# Substitutions in a minibinder against a bacterial SCP2 domain-containing protein

Target, a bacterial SCP2 domain-containing protein: MVTYYGKSWLEACRKNLNESAEHLKKAAKLNGKFMFRVWDGPDGKDRVAVWDFASGKCTSVTFEAKPAPWKELRESPYDDSFVTRFSCPFNMMARLNRGEMSPLKALASPEYKVEGKKTQLFKMMPGLNSWNEHNAKVACDYAFSKTDDDGTAV

Starting binder, 63 residues: MKFKKDRSEEELYQQLQEYLKRVDKEIEKLKASGHDSDDAIESLEEDAEEFVDEFIEILKEKN

Modelled complex:
């Protein structure tokens, strides 16, 4: 079983999105780059992924992980070539993906940081909802307790 | 426009979505006018960002 927010899980999510006619319809206006900074994973690493969309199709997803705290990433300024940058702890991302926390509750949390073009973000919400729903269907290990995915985690 | 803080999170979200639709319509009108409307569009976009920031602040106050 692949690790949540590991390289293999991200690629499986990308494939699942791109193969879904339902997603591509709902996310027709989903465009641009989205960065996620995910702090303090169960393996003691910070993670970053960049998802790139063209009319709902995920054209690429990137992954990197380094020991927490990854100071250069944490201190990096927001780059306005992204639609938005999200930053939050791994445990919060996992609760969101399991449906244990709504996106509105996350926005209310001081640990959940949203930077960038927030009006554009909310205009894309049908696509974002479809993206989140499809990601949630991809099986993964949240605790890293039973899966050794070291070759895909980096 | 002003949020009613005693509304539910879902009702506030609905109000936000209605506002953003109106902003989009106004921007479309300005673009179709045939006049240089870049400053007016920028002002509408700045106002919309402030409205979204207020929405998020209200969510924080409720939680």
């Amino acid at each position: 079983m692949v690790t949540y927010y590991g390289k293999s899980w991200l690629e499986a999510c990308r494939k699942n999105l791109n193969e879904s006619a339902e997603h591509l319809k709902k996310a027709a206006k989903l465009n641009g780059k989205f960065m996620f900074r995910v702090w303090d994973g169960p393996d003691g690493k910070d993670r970053v992924a960049v998802w790139d969309f063209a009319s709902g199709k995920c054209t690429s997803v990137t992954f990197e992980a380094k020991p927490a705290p990854w100071k250069e990433l944490r201190e990096s300024p927001y780059d306005d070539s992204f639609v938005t940058r999200f930053s939050c702890p791994f445990n919060m991302m996992a609760r969101l993906n399991r449906g244990e926390m709504s996106p509105l509750k996350a926005l209310a949390s001081p640990e959940y940081k949203v930077e960038g073009k927030k009006t554009q973000l909310f205009k894309m919400m049908p696509g974002l909802n479809s993206w989140n729903e499809h990601n949630a269907k991809v099986a993964c290990d949240y605790a890293f307790s039973k899966t050794d995915d070291d070759g895909t985690a980096v | 426009m002003k949020f009613k803080k005693d509304r539910s999170e879902e009702e506030l979200y609905q109000q936000l979505q209605e506002y953003l639709k109106r902003v989009d319509k106004e921007i479309e009108k300005l673009k179709a006018s045939g006049h240089d409307s870049d400053d007016a569009i920028e002002s509408l976009e700045e106002d919309a960002e402030e409205f979204v920031d207020e929405f998020i602040e209200i969510l924080k106050e409720k939680n």

The site was a mostly helical stretch of the target, where hydrophobic L104, L107, A108, F122 and M125 lay among T119 and the lysines K105, K118 and K123. The binder covered it with two helices.

All structures and binding changes here came from computation, and none was confirmed by measurement. Each design was made from, and compared with, the best one so far, called the template. Substitutions always refer to the binder.

## H35A

H35 sat in the loop between the binder's helices and had no stable contact with the target. Upon H35A, the complex was predicted to form about as readily. Alanine made no contact either, and the template was kept.

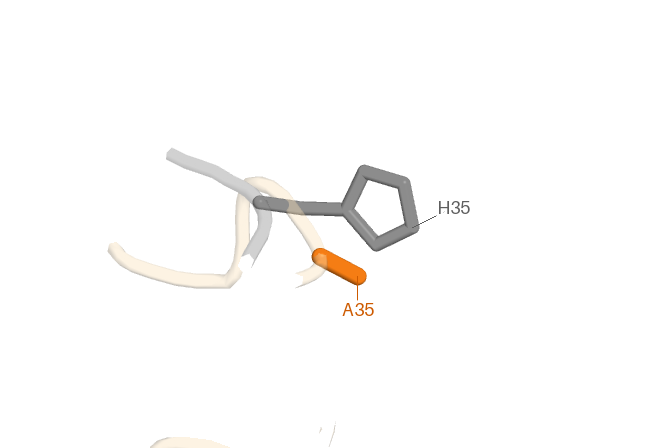
H35A, with no target residue near enough to draw; close-ups show the old side chain in gray, the new one in orange and target residues in blue. The close-ups each come from a single predicted structure, whose polar contacts are dashed; only those that persist from model to model count as bonds in the text.

## E9R and I56F

E9, in helix 1, formed a salt bridge with target K105, while I56, in helix 2, lay against target K118. Relative to the template, the pair made a far poorer predicted binder and was dropped.

R9 rested on target L104, and F56 reached target L107, V114, K118 and F122. However, binder F55 left L104, and hydrogen bonds from binder E49 to the T119 backbone and from binder N63 to K105 disappeared. The bulky ring may have disturbed the seating of helix 2, though this design could not separate the two substitutions.

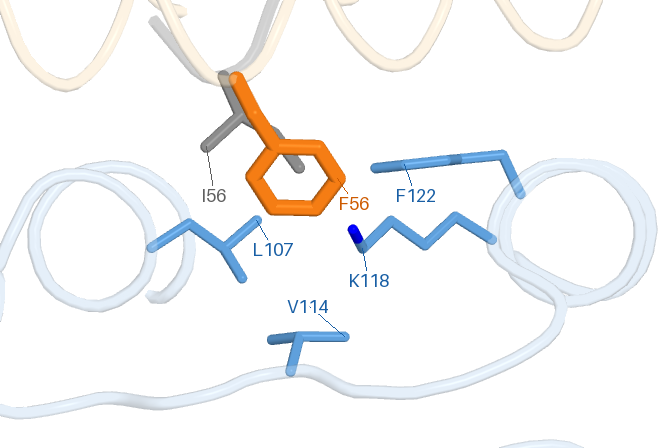
I56F with target L107, V114, K118 and F122.

## L20V

L20, in helix 1, packed against target T119, F122 and K123. In the L20V variant, predicted recognition of the target was poorer, so leucine stayed.

Valine retained F122 and K123 but not T119. Binder Q17 also lost its hydrogen bond to the F122 backbone, although binder E49 picked up target K117. The shorter side chain probably filled this space less well.

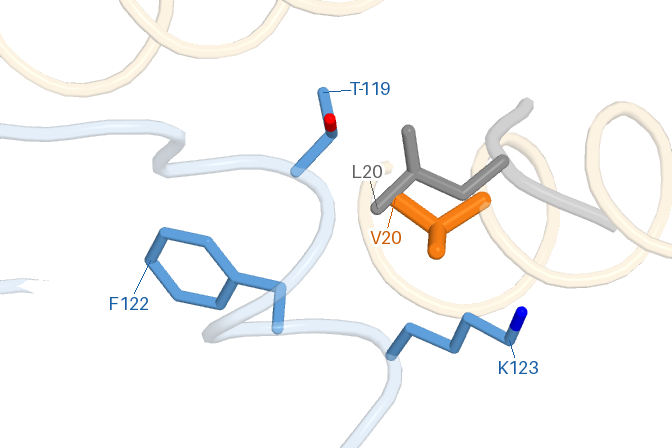
L20V with target T119, F122 and K123.

## D24E

D24, in helix 1, lay against target K123 and formed a salt bridge with it. Upon D24E, the modelled complex formed less readily, and the substitution was discarded.

Glutamate only grazed target K29 and K123, and the salt bridge was gone. Since the charge was unchanged, the extra methylene likely carried the carboxylate out of position.

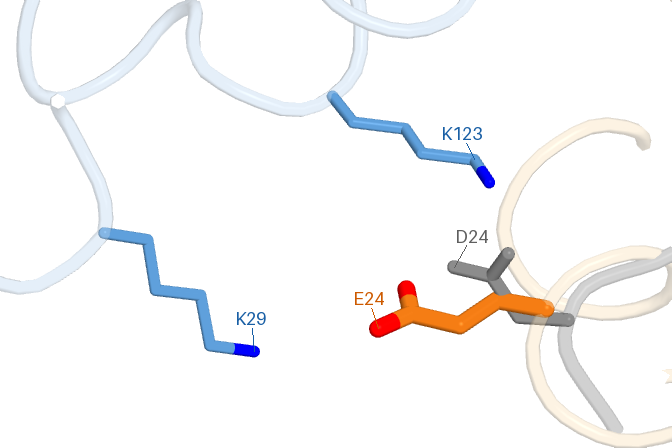
D24E with target K29 and K123.

## E9R and E49D

Binder E9 paired with target K105. E49, in helix 2, leaned on target T119 and hydrogen-bonded to it and to the backbone of K118 and T119. Together, the substitutions made a better predicted binder, which became the template.

R9 packed on target L104 but put a positive charge near K105, and D49 kept only a hydrogen bond to T119. These contacts did not readily explain the gain, and neither substitution was tested alone. R9 had also been in the far poorer I56F design, so the accompanying change evidently mattered.

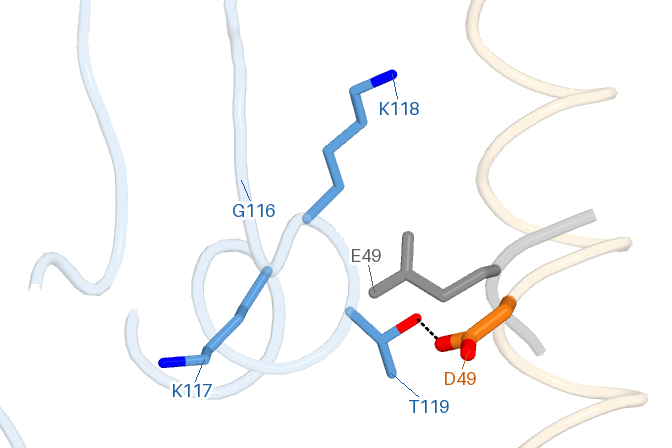
E49D with target G116, K117, K118 and T119.

## E11I and D39K

Neither E11 in helix 1 nor D39 in helix 2 had a lasting contact with the target. In the double variant, predicted recognition was poorer, and the template stood.

The new residues made no contacts either, and binder R9 no longer lay close to target K105, so the contacts offered no explanation. Removing acidic residues might have weakened attraction to this lysine-rich site, but that was conjecture.

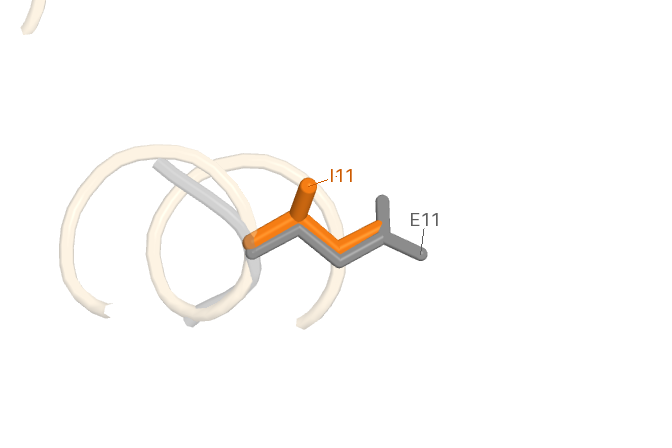
E11I, with no target residue near enough to draw.

## V52M

V52, in helix 2, nestled against target K118, T119 and F122. Upon V52M, the complex was predicted to form far less readily, so valine was retained.

Methionine touched only K118. In helix 1, binder Y13 lost target F122 and M125, and binder L16 lost F122. New hydrogen bonds from binder D49 and K60 to the target backbone did not compensate. The longer side chain probably disrupted the close fit of both helices around F122.

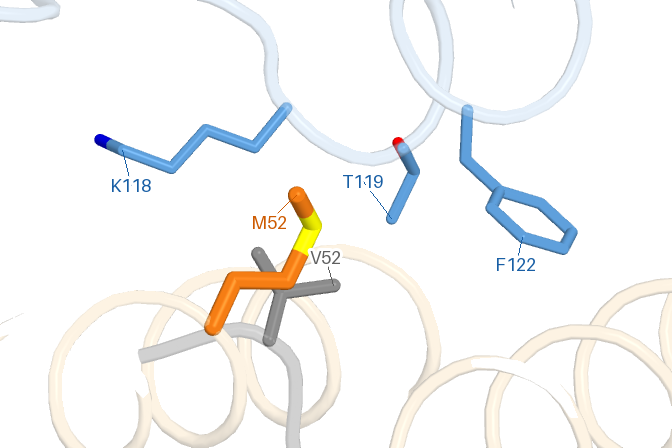
V52M with target K118, T119 and F122.

## D6E

D6 lay in the loop before helix 1, with no steady hold on the target. Relative to the template, D6E gave a roughly equivalent predicted binder and was not adopted. Glutamate preserved the charge and likewise found no partner.

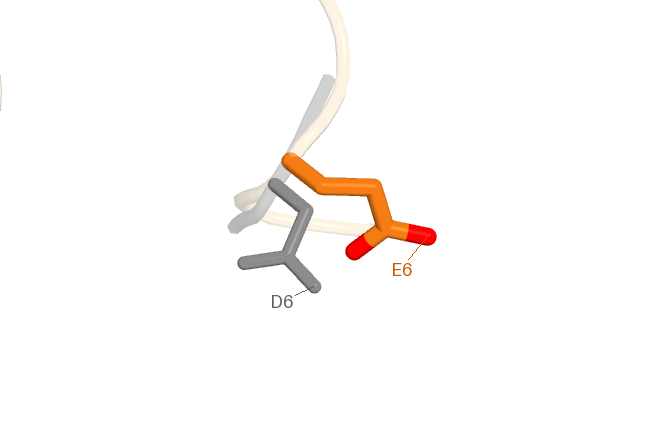
D6E, with no target residue near enough to draw.

## A48Q

In the template, A48 of helix 2 only brushed target T119. In the A48Q variant, predicted recognition was better, and this design became the template.

Glutamine hydrogen-bonded to target K123, while binder L20 lost contact with F122. A slender polar side chain could apparently reach a lysine that alanine could not, and that bond seemed to outweigh the lost packing.

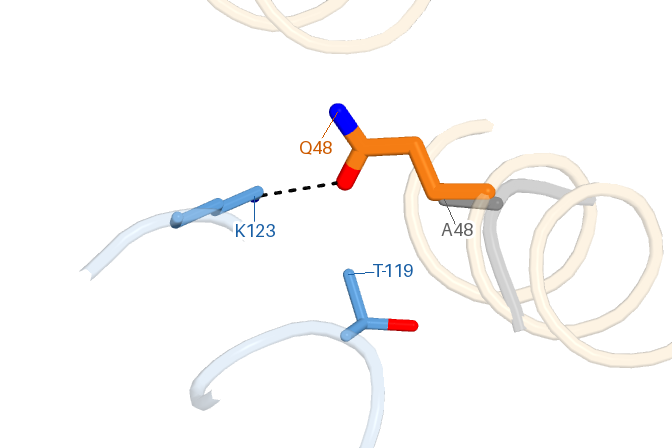
A48Q with target T119 and K123.

## D6E and R7E

Binder D6 and R7, both in the N-terminal loop, had no persistent target contacts. With both changed to glutamate, the modelled complex formed about as readily, and the template was unchanged. Neither glutamate engaged the target, so extra negative charge here brought no evident benefit.

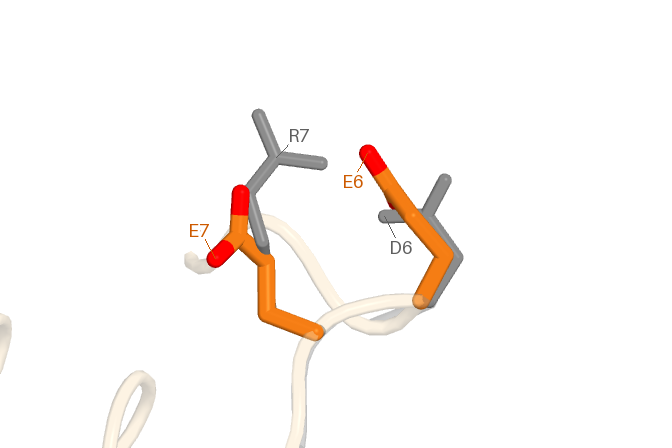
D6E and R7E, with no target residue near enough to draw.

## I56E

Binder I56 now packed against both K118 and F122 of the target. I56E made a poorer predicted binder and was set aside.

Glutamate formed a salt bridge with K118 but gave up F122. Binder F55 also came off target L104, and binder L59 off A108. The ion pair apparently could not replace hydrophobic packing. Together with the I56F design, this suggested a need for a nonpolar side chain of moderate size.

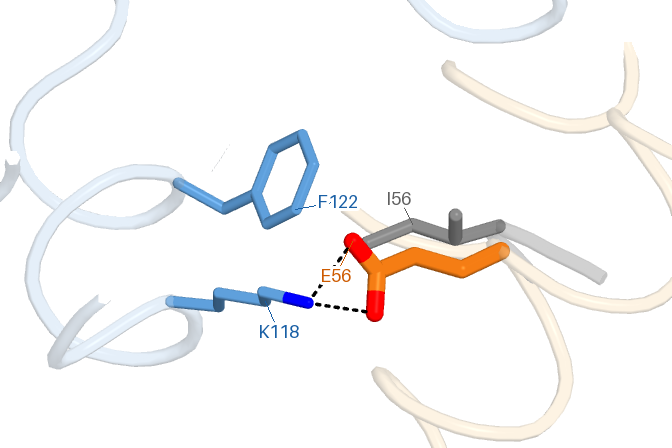
I56E with target K118 and F122.

## L59V and K60V

Near the end of helix 2, L59 covered target L107 and A108, and K60 rested on A108. In the double variant, predicted recognition was far poorer, and neither change was kept.

The binder adopted a different pose, with V59 on L107 and V60 on target K118. Valines have less reach and favor helices less, which may have undone the fit over A108, but neither substitution could be blamed individually.

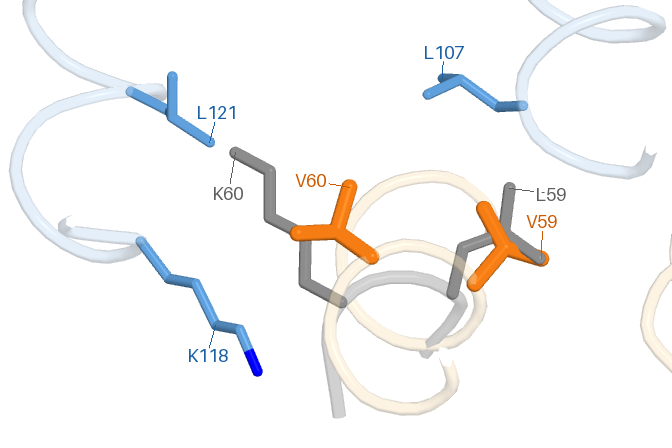
L59V and K60V with target L107, K118 and L121, the old binder overlaid on the new pose.

## K60R

Binder K60 lay against target A108. Upon K60R, the complex was expected to form about as readily, and lysine stayed. Arginine made the same contact, probably because both residues have a long aliphatic stem.

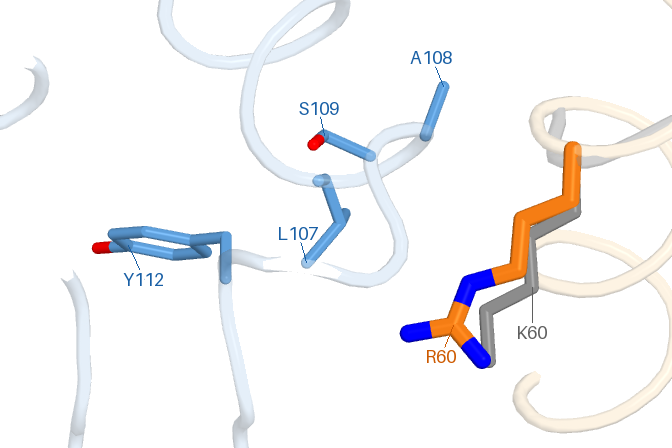
K60R with target L107, A108, S109 and Y112.

## E10Q

E10, in helix 1, made only glancing contact with target L104. E10Q gave an essentially equivalent predicted binder and was not carried forward. Glutamine skimmed L104 in the same way, suggesting that this charge mattered little.

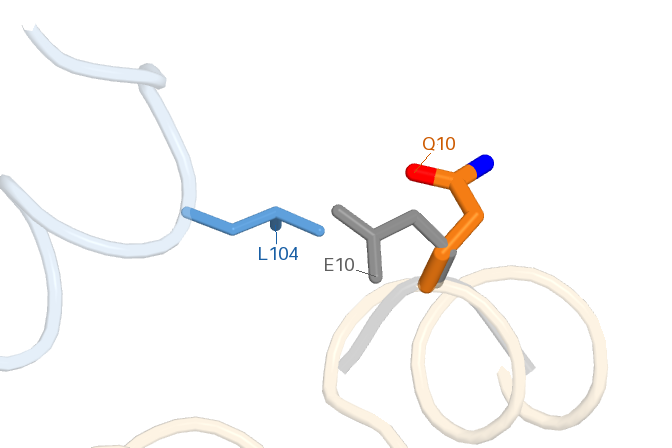
E10Q with target L104.

## D6E on the template with Q48

Binder D6 still had no regular partner on the target. In this D6E variant, predicted recognition was intact, and the template remained. As before, glutamate stayed out of the interface.

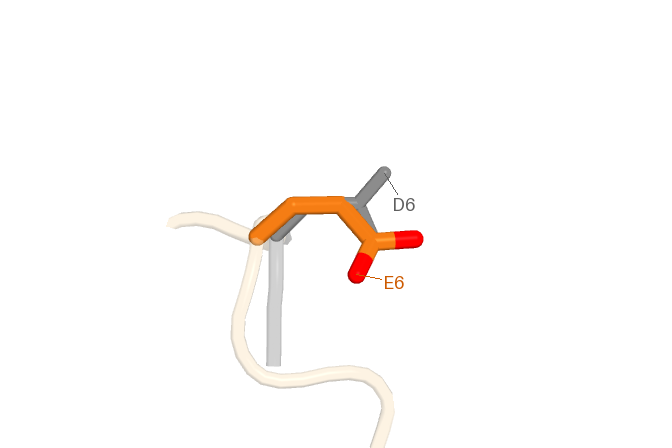
D6E, with no target residue near enough to draw.

## Q17F

Q17, in helix 1, hydrogen-bonded to the backbone of target F122. Upon Q17F, the modelled complex formed less readily, so glutamine was kept.

The ring packed on target K123, M125 and P126. Contacts shifted elsewhere too: binder L20 regained F122, binder L59 traded A108 for L104, and binder F55 lost L104. Phenylalanine's side chain cannot make glutamine's hydrogen bond, which had probably helped position the binder.

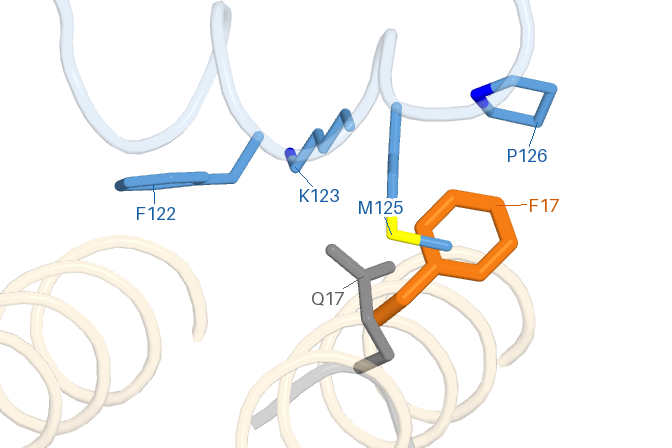
Q17F with target F122, K123, M125 and P126.

## Q48W

Binder Q48 hydrogen-bonded to target K123. Relative to the template, Q48W made a far poorer predicted binder and was rejected.

No reliable binding arrangement emerged, so there were no new contacts to interpret. The rigid indole was plausibly too large for a space that had accepted alanine and favored glutamine.

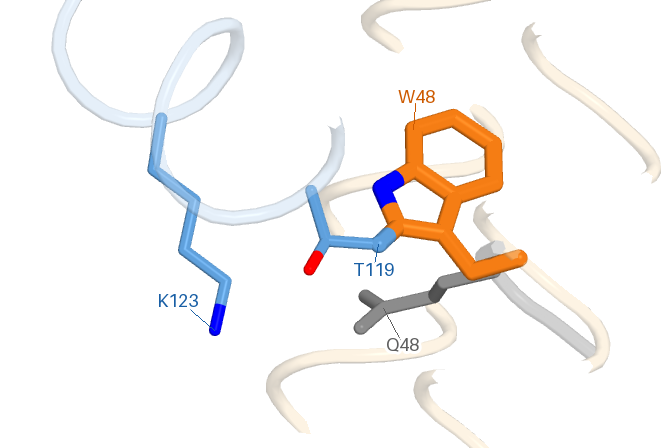
Q48W with target T119 and K123.

## The final design

The best design carried E9R, A48Q and E49D. It had a confidently modelled interface and was predicted to bind far better than the starting binder.

Final sequence: MKFKKDRSREELYQQLQEYLKRVDKEIEKLKASGHDSDDAIESLEEDQDEFVDEFIEILKEKN

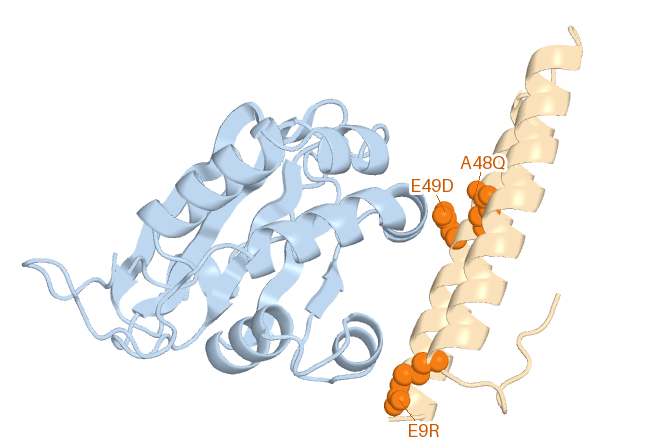
The final complex, with the target in pale blue, the binder in pale orange and side chains that differ from the start as orange spheres.

## What this target wants

The predictions favored a snug hydrophobic center, with binder Y13, L16, V52, F55 and I56 around target F122, and binder L59 over target L107 and A108. Binder position 52 did best with compact valine, 56 with isoleucine, and 20 with the reach of leucine. Y13, L16 and F55 were never varied, so their roles rested on contacts alone.

Around that center, the models preferred well-placed polar groups: binder Q17 to the target's F122 backbone, and short, acidic D24 and neutral Q48 to target K123. Binder R9 on target L104 and D49 at T119 were favored as a pair. Position 60 accepted either long basic residue, and the changes at 6, 7, 10 and 35 made little difference.

The predictions argued against extra bulk at 48 or 52, glutamate at 24 or 56, phenylalanine at 17 and valine at 20. They also disfavored the pairs E9R with I56F, L59V with K60V, and E11I with D39K. New contacts generally did not pay off when they displaced the packing on target F122 or L104.